Reshaping a minibinder for the antitoxin HigA

The surface in question ran along an extended stretch near the target's N terminus, across a helix rich in acidic side chains, and onto a later, more hydrophobic helix. It belonged to HigA, an addiction module antidote protein from Capnocytophaga, and the design covering it was a helical minibinder of 94 residues. All structures and binding effects described here were inferred by computation, and none was observed in an experiment.

Target sequence: MARKKLTPFIATTPGEVLKDELIERGLTVTELSSFMGIAPSYIDDIINAKNSIDASIALSLEKALEIPAIFWLNLQSQYDLDSRNIKQKQSIEERDLVLCE

Starting binder: QSLKEKEKEIEKRARKRFRRYGKFAPKEDQKDFEDIMVEMAVEFVQKVPDMPKEEIDKKILEYLEDYIYNLTFGLNNLMTMFLIARNILYKLLQ

Structure prediction before any mutation:
């Protein structure tokens, strides 16, 4: 069955995915940051999309959460690409909507 | 642990998360976004039933490579769907 095409949008950041994983597991930022050996504010910054997930953080998240580091890096890379592409597509699609299908 | 039971659990958990994520979509698209992402999560579970944990991760990475090459829509959403499905499958395999 063909799927309906939707207007592109950014659904979530890698940090929101991290926050949701912590909530599902019943883990606090303090517990995670203690396991990873980094400051809780660094995790907060990732959750709030103020910092990106790099290879070092992704490897630490893999050890802490048993989610492969490559999943975190792919989330970050795709979020970065989607943010740029969605901004470009939204400008074009707004013009197309005015033109009426 | 039947395939239908796994699909129902995936559907339930994926719908809960993607309903929340769908709030960022245009209002007219929110239900369709939720339904599409849940459908894709269930389809993934149908493709990889009863795999060991390490094979599930390998299969996810293979699918991401295939989808990244052919997808133009919401790539972050697709990766989020795979992560949700993976975590639920890991729990069900316990």
């Amino acid at each position: 069955m063909a799927r309906k095409k939707l207007t592109p949008f950014i659904a979530t950041t890698p940090g929101e995915v991290l926050k949701d994983e912590l909530i599902e597991r019943g883990l606090t930022v303090t517990e995670l940051s203690s396991f990873m050996g980094i400051a809780p504010s660094y995790i907060d910054d990732i959750i709030n999309a103020k910092n990106s997930i790099d290879a070092s953080i992704a490897l630490s998240l893999e050890k802490a959460l048993e989610i492969p580091a490559i999943f975190w890096l792919n989330l970050q890379s795709q979020y970065d690409l989607d943010s740029r592409n969605i901004k470009q597509k939204q400008s074009i699609e707004e013009r197309d909507l005015v033109l009426c299908e | 642990q039947s395939l239908k039971e796994k699909e129902k659990e995936i559907e339930k958990r994926a719908r809960k998360r993607f309903r929340r994520y769908g709030k960022f979509a245009p209002k007219e698209d929110q239900k369709d976004f939720e339904d599409i992402m849940v459908e894709m999560a269930v389809e993934f579970v149908q493709k990889v039933p009863d795999m060991p944990k390490e094979e599930i991760d390998k299969k996810i990475l293979e699918y991401l490579e295939d989808y990244i090459y052919n997808l133009t829509f919401g790539l972050n959403n697709l990766m989020t769907m795979f992560l949700i499905a993976r975590n639920i499958l890991y729990k069900l395999l316990q």

A script chose the swaps, all of them in the binder. Each mutant was built from the baseline, meaning the best design so far, and compared with it.

1. Arg17→Tyr/Phe33→Ile. Arg17, in the binder's first helix, lay against the target's Asp20 and formed a salt bridge with its Glu24. Phe33, in the second helix, rested on the target's Leu6 and Phe9. This mutant was predicted to be a weaker binder than the baseline and was dropped. It could not be placed reliably on the target. Losing a positive charge beside the acidic helix may have hurt, as may shrinking a hydrophobic side chain, but the effects could not be separated.

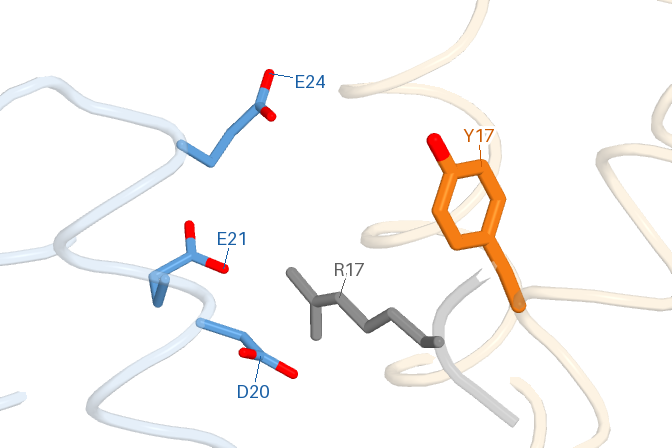
Arg17→Tyr near the target's Asp20, Glu21 and Glu24, with the old side chain in gray, the new one in orange and target residues in blue. Dashes in these pictures mark polar contacts in a single prediction; the text follows the consensus of the predictions, so the two can differ.

2. Arg86→Leu. From the fourth helix, Arg86 hydrogen-bonded to the backbone of the target's Glu66 and leaned on its Ile67. The swap was computed to be detrimental to binding, and arginine stayed. No trustworthy model of the complex emerged. Leucine could plausibly supply the greasy contact, but its side chain cannot donate a hydrogen bond, which suggested that arginine's long reach and polar tip mattered.

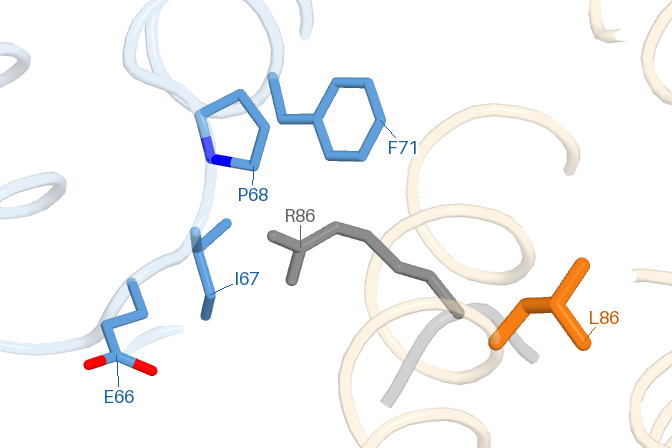
Arg86→Leu beside the target's Glu66, Ile67, Pro68 and Phe71.

3. Arg17→Ala/Arg86→His. These arginines reached the target's Asp20 and Glu24, and its Glu66 and Ile67, respectively. Introducing the pair sharply lowered the predicted affinity, so the baseline stood. The binding geometry was again uncertain. Alanine has no charge, and histidine is shorter than arginine and mostly neutral, so the mutant probably gave up polar anchors on separate helices at once.

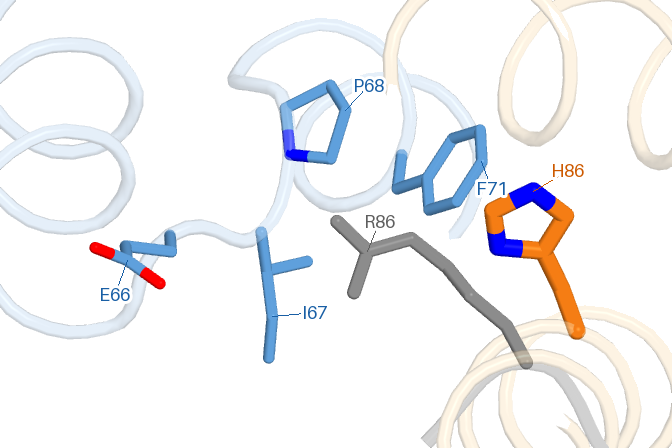
Arg86→His, laid onto the earlier design's pose, with the target's Glu66, Ile67, Pro68 and Phe71.

4. Gly74→Asn. Gly74 sat in the loop before the fourth helix and only grazed the target's Asp82. The predicted call was reduced binding, and glycine was retained. The mutant had no dependable docked structure, and so faint a contact explained little. Perhaps the loop needed glycine's backbone freedom, or had no room for a side chain.

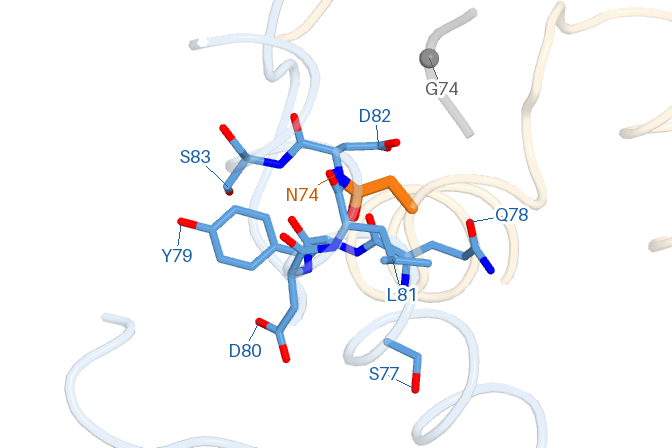
Gly74→Asn, laid onto the earlier design's pose, alongside the target's Ser77 through Ser83.

5. Met40→Tyr/Phe73→Met. Met40, in the second helix, brushed the target's Arg3, while the loop residue Phe73 rested on the target's Leu6. In the model, these swaps made the binder neither tighter nor looser, and they were not adopted. Tyr40 settled against target Arg3, and Met73 preserved the Leu6 contact. Elsewhere, binder Ile36 met target Lys4 and binder Asp57 met target Phe71. The extra contacts brought no evident gain.

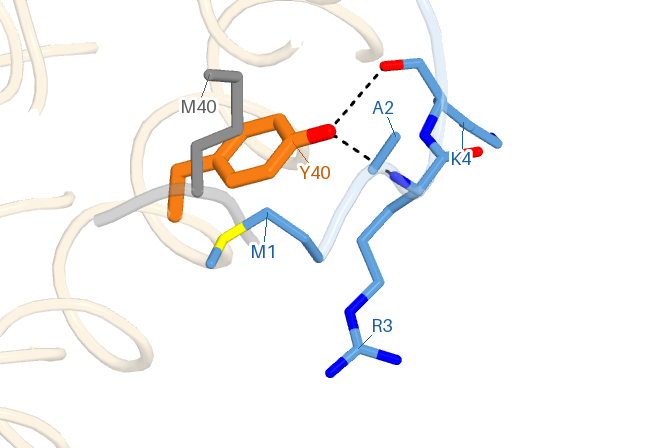
Met40→Tyr near the target's Met1, Ala2, Arg3 and Lys4.

6. Tyr21→Leu/Phe73→Met. Tyr21, in the first helix, touched the target's Thr12 and Asp20 and hydrogen-bonded to the latter. Phe73 lay on the target's Leu6. The mutant's predicted association was favored over the baseline's, and it became the new baseline. Leu21 fitted against target Glu16 and Asp20, while Met73 still reached Leu6. The binder's Arg20 gained a salt bridge to target Glu24 and a contact with Ile23, as its Arg13 and Arg17 lost their bridges to Glu24 and its Phe24 left target Phe9. Met73 had also appeared in the neutral fifth mutant, so Leu21 was the likelier contributor, though it was never tested alone. A smaller side chain may have let the helix sit more comfortably.

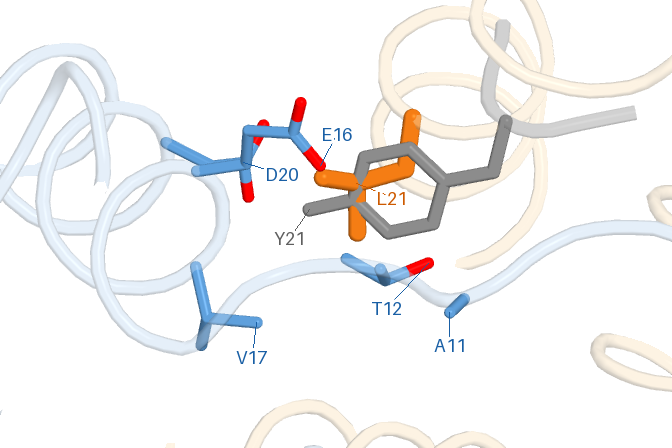
Tyr21→Leu among the target's Ala11, Thr12, Glu16, Val17 and Asp20.

7. Asn76→Leu. Early in the fourth helix, Asn76 nestled among the target's Ala11, Thr12, Gln78, Tyr79 and Asp82. It hydrogen-bonded to the Thr12 backbone, and its own backbone bonded to Asp82. This variant was predicted to be a much weaker binder and was discarded. Its position on the target could not be resolved. Leucine is close to asparagine in size but has no amide, so it probably left an enclosed backbone group without a partner.

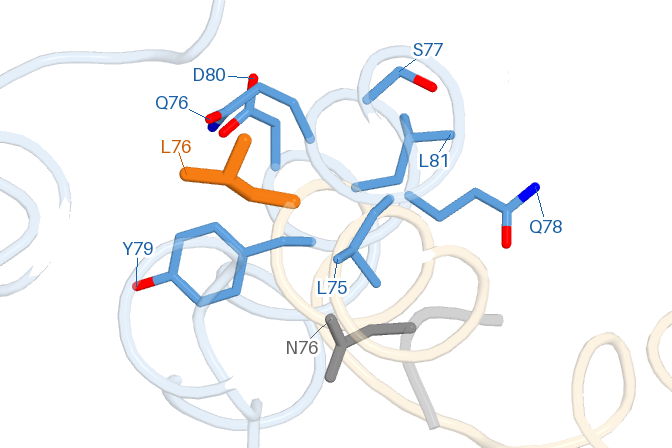
Asn76→Leu, laid onto the earlier design's pose, next to the target's Leu75 through Leu81.

8. Arg17→Met/Leu61→Met/Asn76→Thr. Arg17 now formed salt bridges with the target's Asp20 and Glu21 and lay along its Glu24. Leu61, in the third helix, touched target Ile70 and Phe71, and Asn76 held the target's Thr12 backbone. The combination was computed to be strongly detrimental and was set aside. No convincing complex was obtained. Threonine is polar but may be too short to stand in for asparagine, although the lost charge at position 17 or the change at 61 could also have contributed.

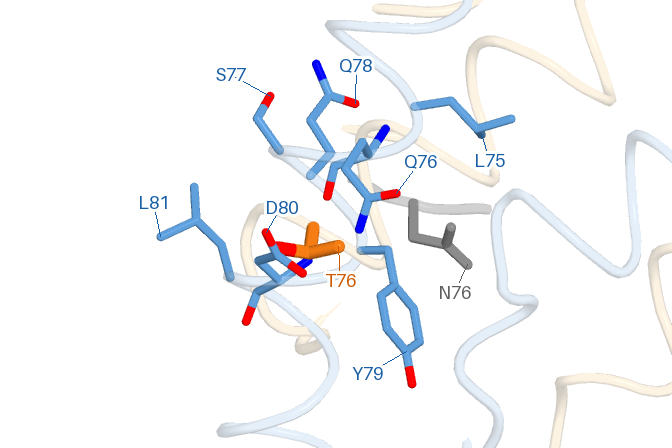
Asn76→Thr, laid onto the earlier design's pose, next to the target's Leu75 through Leu81.

9. Arg20→Asn/Met79→Leu. The binder's Arg20 bridged to the target's Asp20 and Glu24 and touched its Ile23. Met79, in the fourth helix, spanned target Phe71, Asn74 and Leu75. Introducing these swaps lowered the modelled affinity, and neither was kept. Asn20 found no lasting partner, and Leu79 no longer reached Phe71. The binder's Leu75 and Asn76 also lost their backbone hydrogen bonds to target Asp82. Binder Arg13 and Lys91 picked up salt bridges to target Glu24, apparently too little to make up for the shorter side chains.

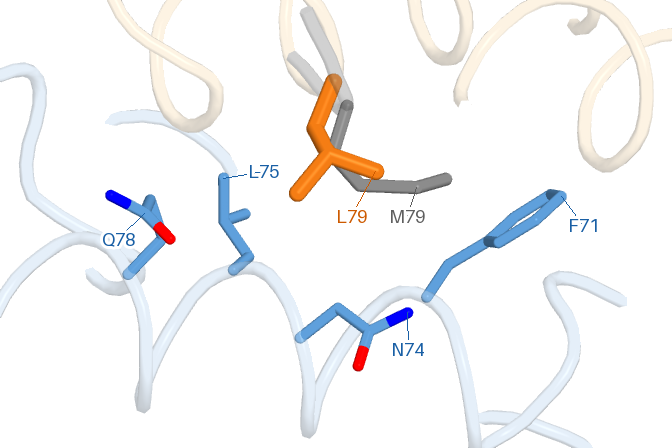
Met79→Leu against the target's Phe71, Asn74, Leu75 and Gln78.

10. Phe24→Lys/Ile36→Glu. Phe24, in the loop after the first helix, rested on the target's Glu16, and Ile36, in the second helix, on its Lys4. The prediction was for reduced binding, leaving the baseline unchanged. Lys24 formed a salt bridge with target Glu16, but Glu36 merely skimmed target Leu6. Binder Arg17 also lost its hold on target Glu21 and Glu24, and binder Arg20 slipped off Ile23. Trading a hydrophobic side chain for a poorly partnered charge at position 36 may have outweighed the new bridge.

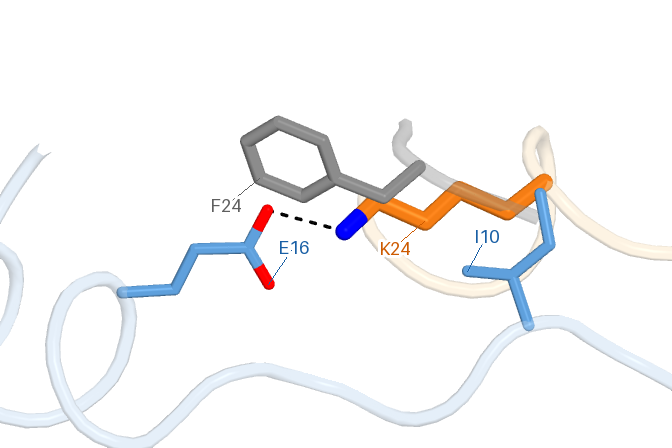
Phe24→Lys near the target's Ile10 and Glu16.

11. Lys16→Arg. Lys16, in the first helix, made only glancing contact with the target's Glu24. The swap was predicted to make the binder tighter, and the mutant took over as baseline. Arg16 formed a salt bridge with that glutamate. Since the charge was unchanged and nothing else was swapped, the likely reason was arginine's slightly longer reach and broad guanidinium group, which pairs well with a carboxylate.

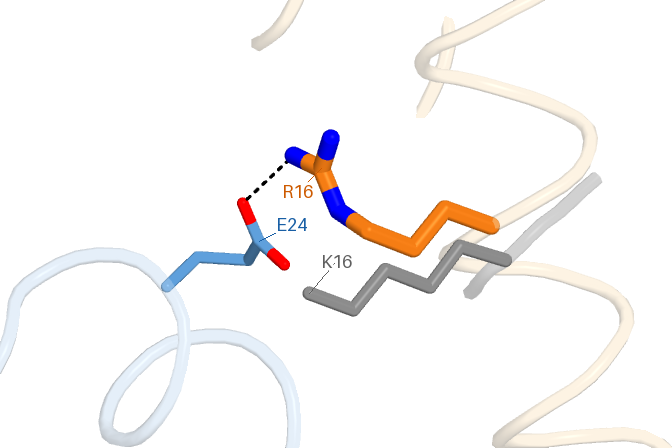
Lys16→Arg facing the target's Glu24.

12. Asn87→Ser/Lys91→Arg. Both sat late in the fourth helix. Asn87 hydrogen-bonded to the target's Glu21 and touched its Ile67, while Lys91 just reached its Glu24. Association was computed to be favored over the baseline, and both swaps were carried forward. Ser87 kept the hydrogen bond, and Arg91 bridged to target Glu21 and lay against Glu24. That added grip on the acidic helix may have outweighed Arg91's closeness to the like-charged target Arg25 and the loss of binder Leu61's contact with target Ile70. Neither swap was tested separately.

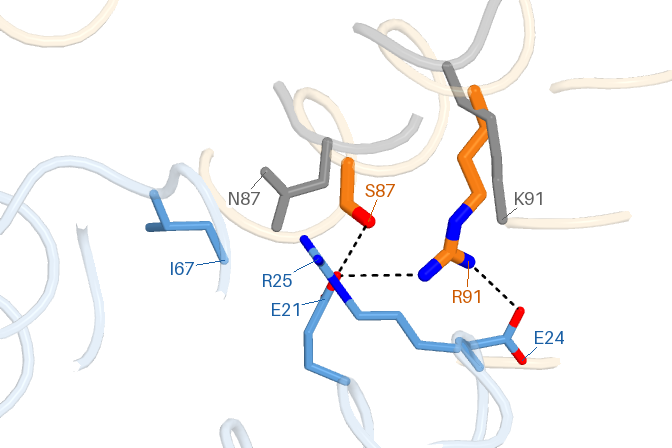
Asn87→Ser/Lys91→Arg with the target's Glu21, Glu24, Arg25 and Ile67.

13. Phe24→Lys/Asp50→Asn/Leu71→Glu. Phe24 still rested on the target's Glu16, whereas the binder's loop residues Asp50 and Leu71 had no persistent contact with the target. This mutant was predicted to be a stronger binder and became the baseline. Lys24 bridged to target Glu16, hydrogen-bonded to the Ala11 backbone and lay along Ile10. Binder Phe33 also reached target Ile10, while binder Met79 left target Phe71. Asn50 and Glu71 stayed clear of the target, making Lys24 the most visible explanation, though indirect effects remained possible. The result also strengthened the suspicion that Glu36 had held back the tenth mutant.

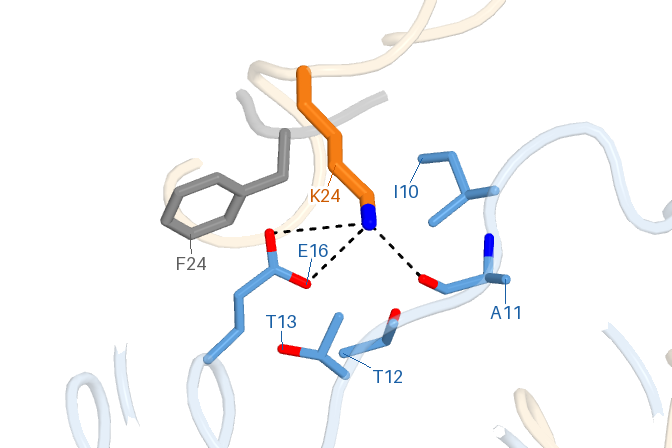
Phe24→Lys with the target's Ile10, Ala11, Thr12, Thr13 and Glu16.

14. Met40→Leu/Leu61→Gly/Ser87→Val. Met40 now lay against the target's Arg3, Leu61 touched its Phe71, and Ser87 hydrogen-bonded to its Glu21. For predicted binding the set was neutral, so the baseline remained. Leu40 kept the Arg3 contact, and Val87 exchanged the hydrogen bond for close contact with target Glu21 and Ile67. Gly61 and binder Asp57 both lost touch with target Phe71. Either these positions were tolerant, or gains and losses cancelled.

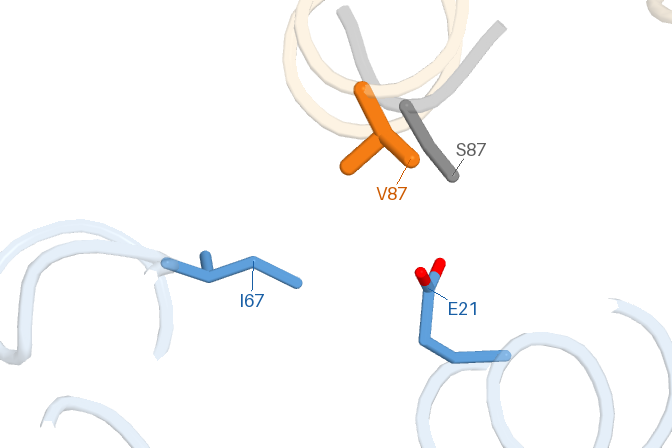
Ser87→Val beside the target's Glu21 and Ile67.

15. Arg20→Lys/Asp29→Ile/Asp57→Ser. Arg20 engaged the target's Asp20, Ile23 and Glu24. Asp29, in the second helix, had no regular partner, and Asp57, in the third, leaned on target Phe71. Introducing the three swaps lowered the predicted affinity, and they were dropped. Lys20 bridged only to target Asp20, Ile29 reached target Phe9, and Ser57 scarcely met target Pro68 and Phe71. A new salt bridge from binder Lys53 to target Glu66 did not rescue the mutant. Together with the ninth mutant, this hinted that position 20 needed arginine's ability to span neighboring acids.

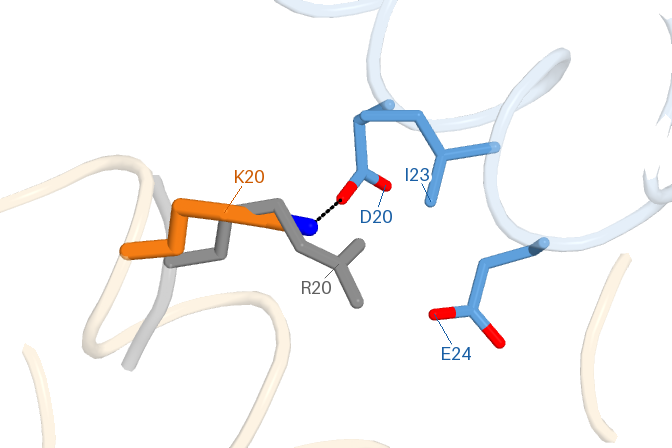
Arg20→Lys facing the target's Asp20, Ile23 and Glu24.

16. Leu21→Phe/Lys24→Phe. Leu21 sat against the target's Glu16 and Asp20, and Lys24 engaged its Ile10, Ala11 and Glu16. The predicted call was greatly reduced binding, and the baseline held. Phe21 touched more of the target, adding Thr12 and Val17, but Phe24 made only a backbone-to-backbone hydrogen bond with Ile10. The binder's Arg20 and Arg86 also came away from target Ile23 and Phe71, respectively. Losing lysine's polar bonds while crowding a ring into position 21 probably cost more than the added contact returned.

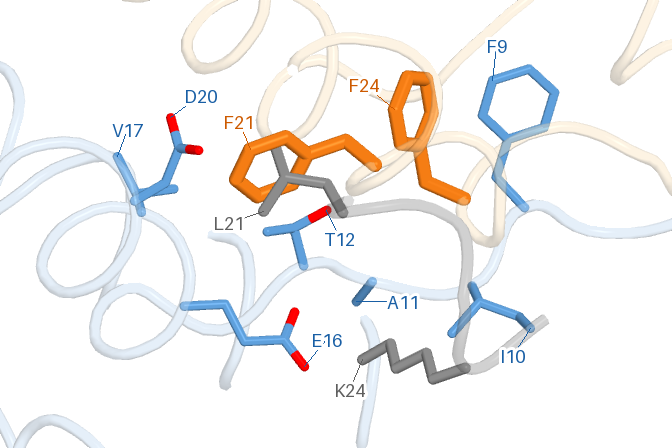
Leu21→Phe/Lys24→Phe with the target's Phe9 through Thr12, Glu16, Val17 and Asp20.

The best design overall was the thirteenth mutant, which carried Lys16→Arg/Tyr21→Leu/Phe24→Lys/Asp50→Asn/Leu71→Glu/Phe73→Met/Asn87→Ser/Lys91→Arg. It was predicted to bind far better than the starting design, and its interface was modelled with confidence.

Final binder: QSLKEKEKEIEKRARRRFRRLGKKAPKEDQKDFEDIMVEMAVEFVQKVPNMPKEEIDKKILEYLEDYIYNETMGLNNLMTMFLIARSILYRLLQ

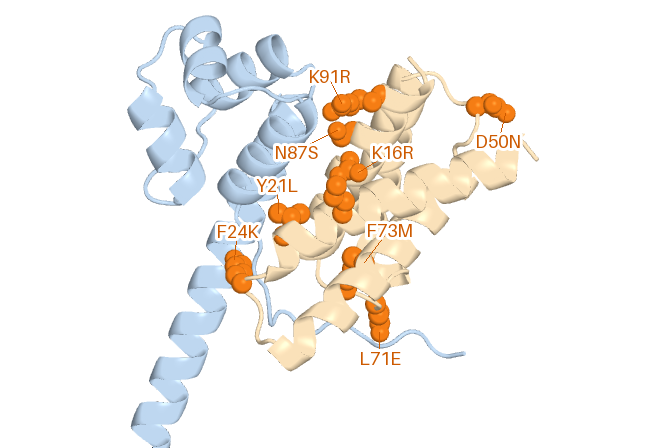
The whole final complex, with the target in pale blue, the binder in pale orange and the side chains that differ from the start as orange spheres.

Above all, the predictions favored long, positive side chains facing the target's acidic helix. The binder's Arg16, Arg17 and Arg20 covered target Asp20, Glu21 and Glu24, with Arg91 alongside, and its Lys24 paired with target Glu16. Among these, only Arg16 was tested on its own. In their midst, designs with leucine at binder position 21 fared better than those with an aromatic ring.

The predictions also favored keeping the binder's hydrogen bonds to the target backbone, from Asn76 to Thr12 and from Arg86 to Glu66, along with glycine at binder position 74. Around these anchors, binder Ile60 and Leu83 covered target Phe71, binder Met79 lay on target Leu75, and binder Glu39 and Glu43 paired with target Arg3. Binder positions 40, 61, 73 and 87 appeared more forgiving. The changes to avoid were leucine at binder position 76 or 86, asparagine at 74 and, less certainly, replacing Arg17 or Arg20 or putting an acid at 36.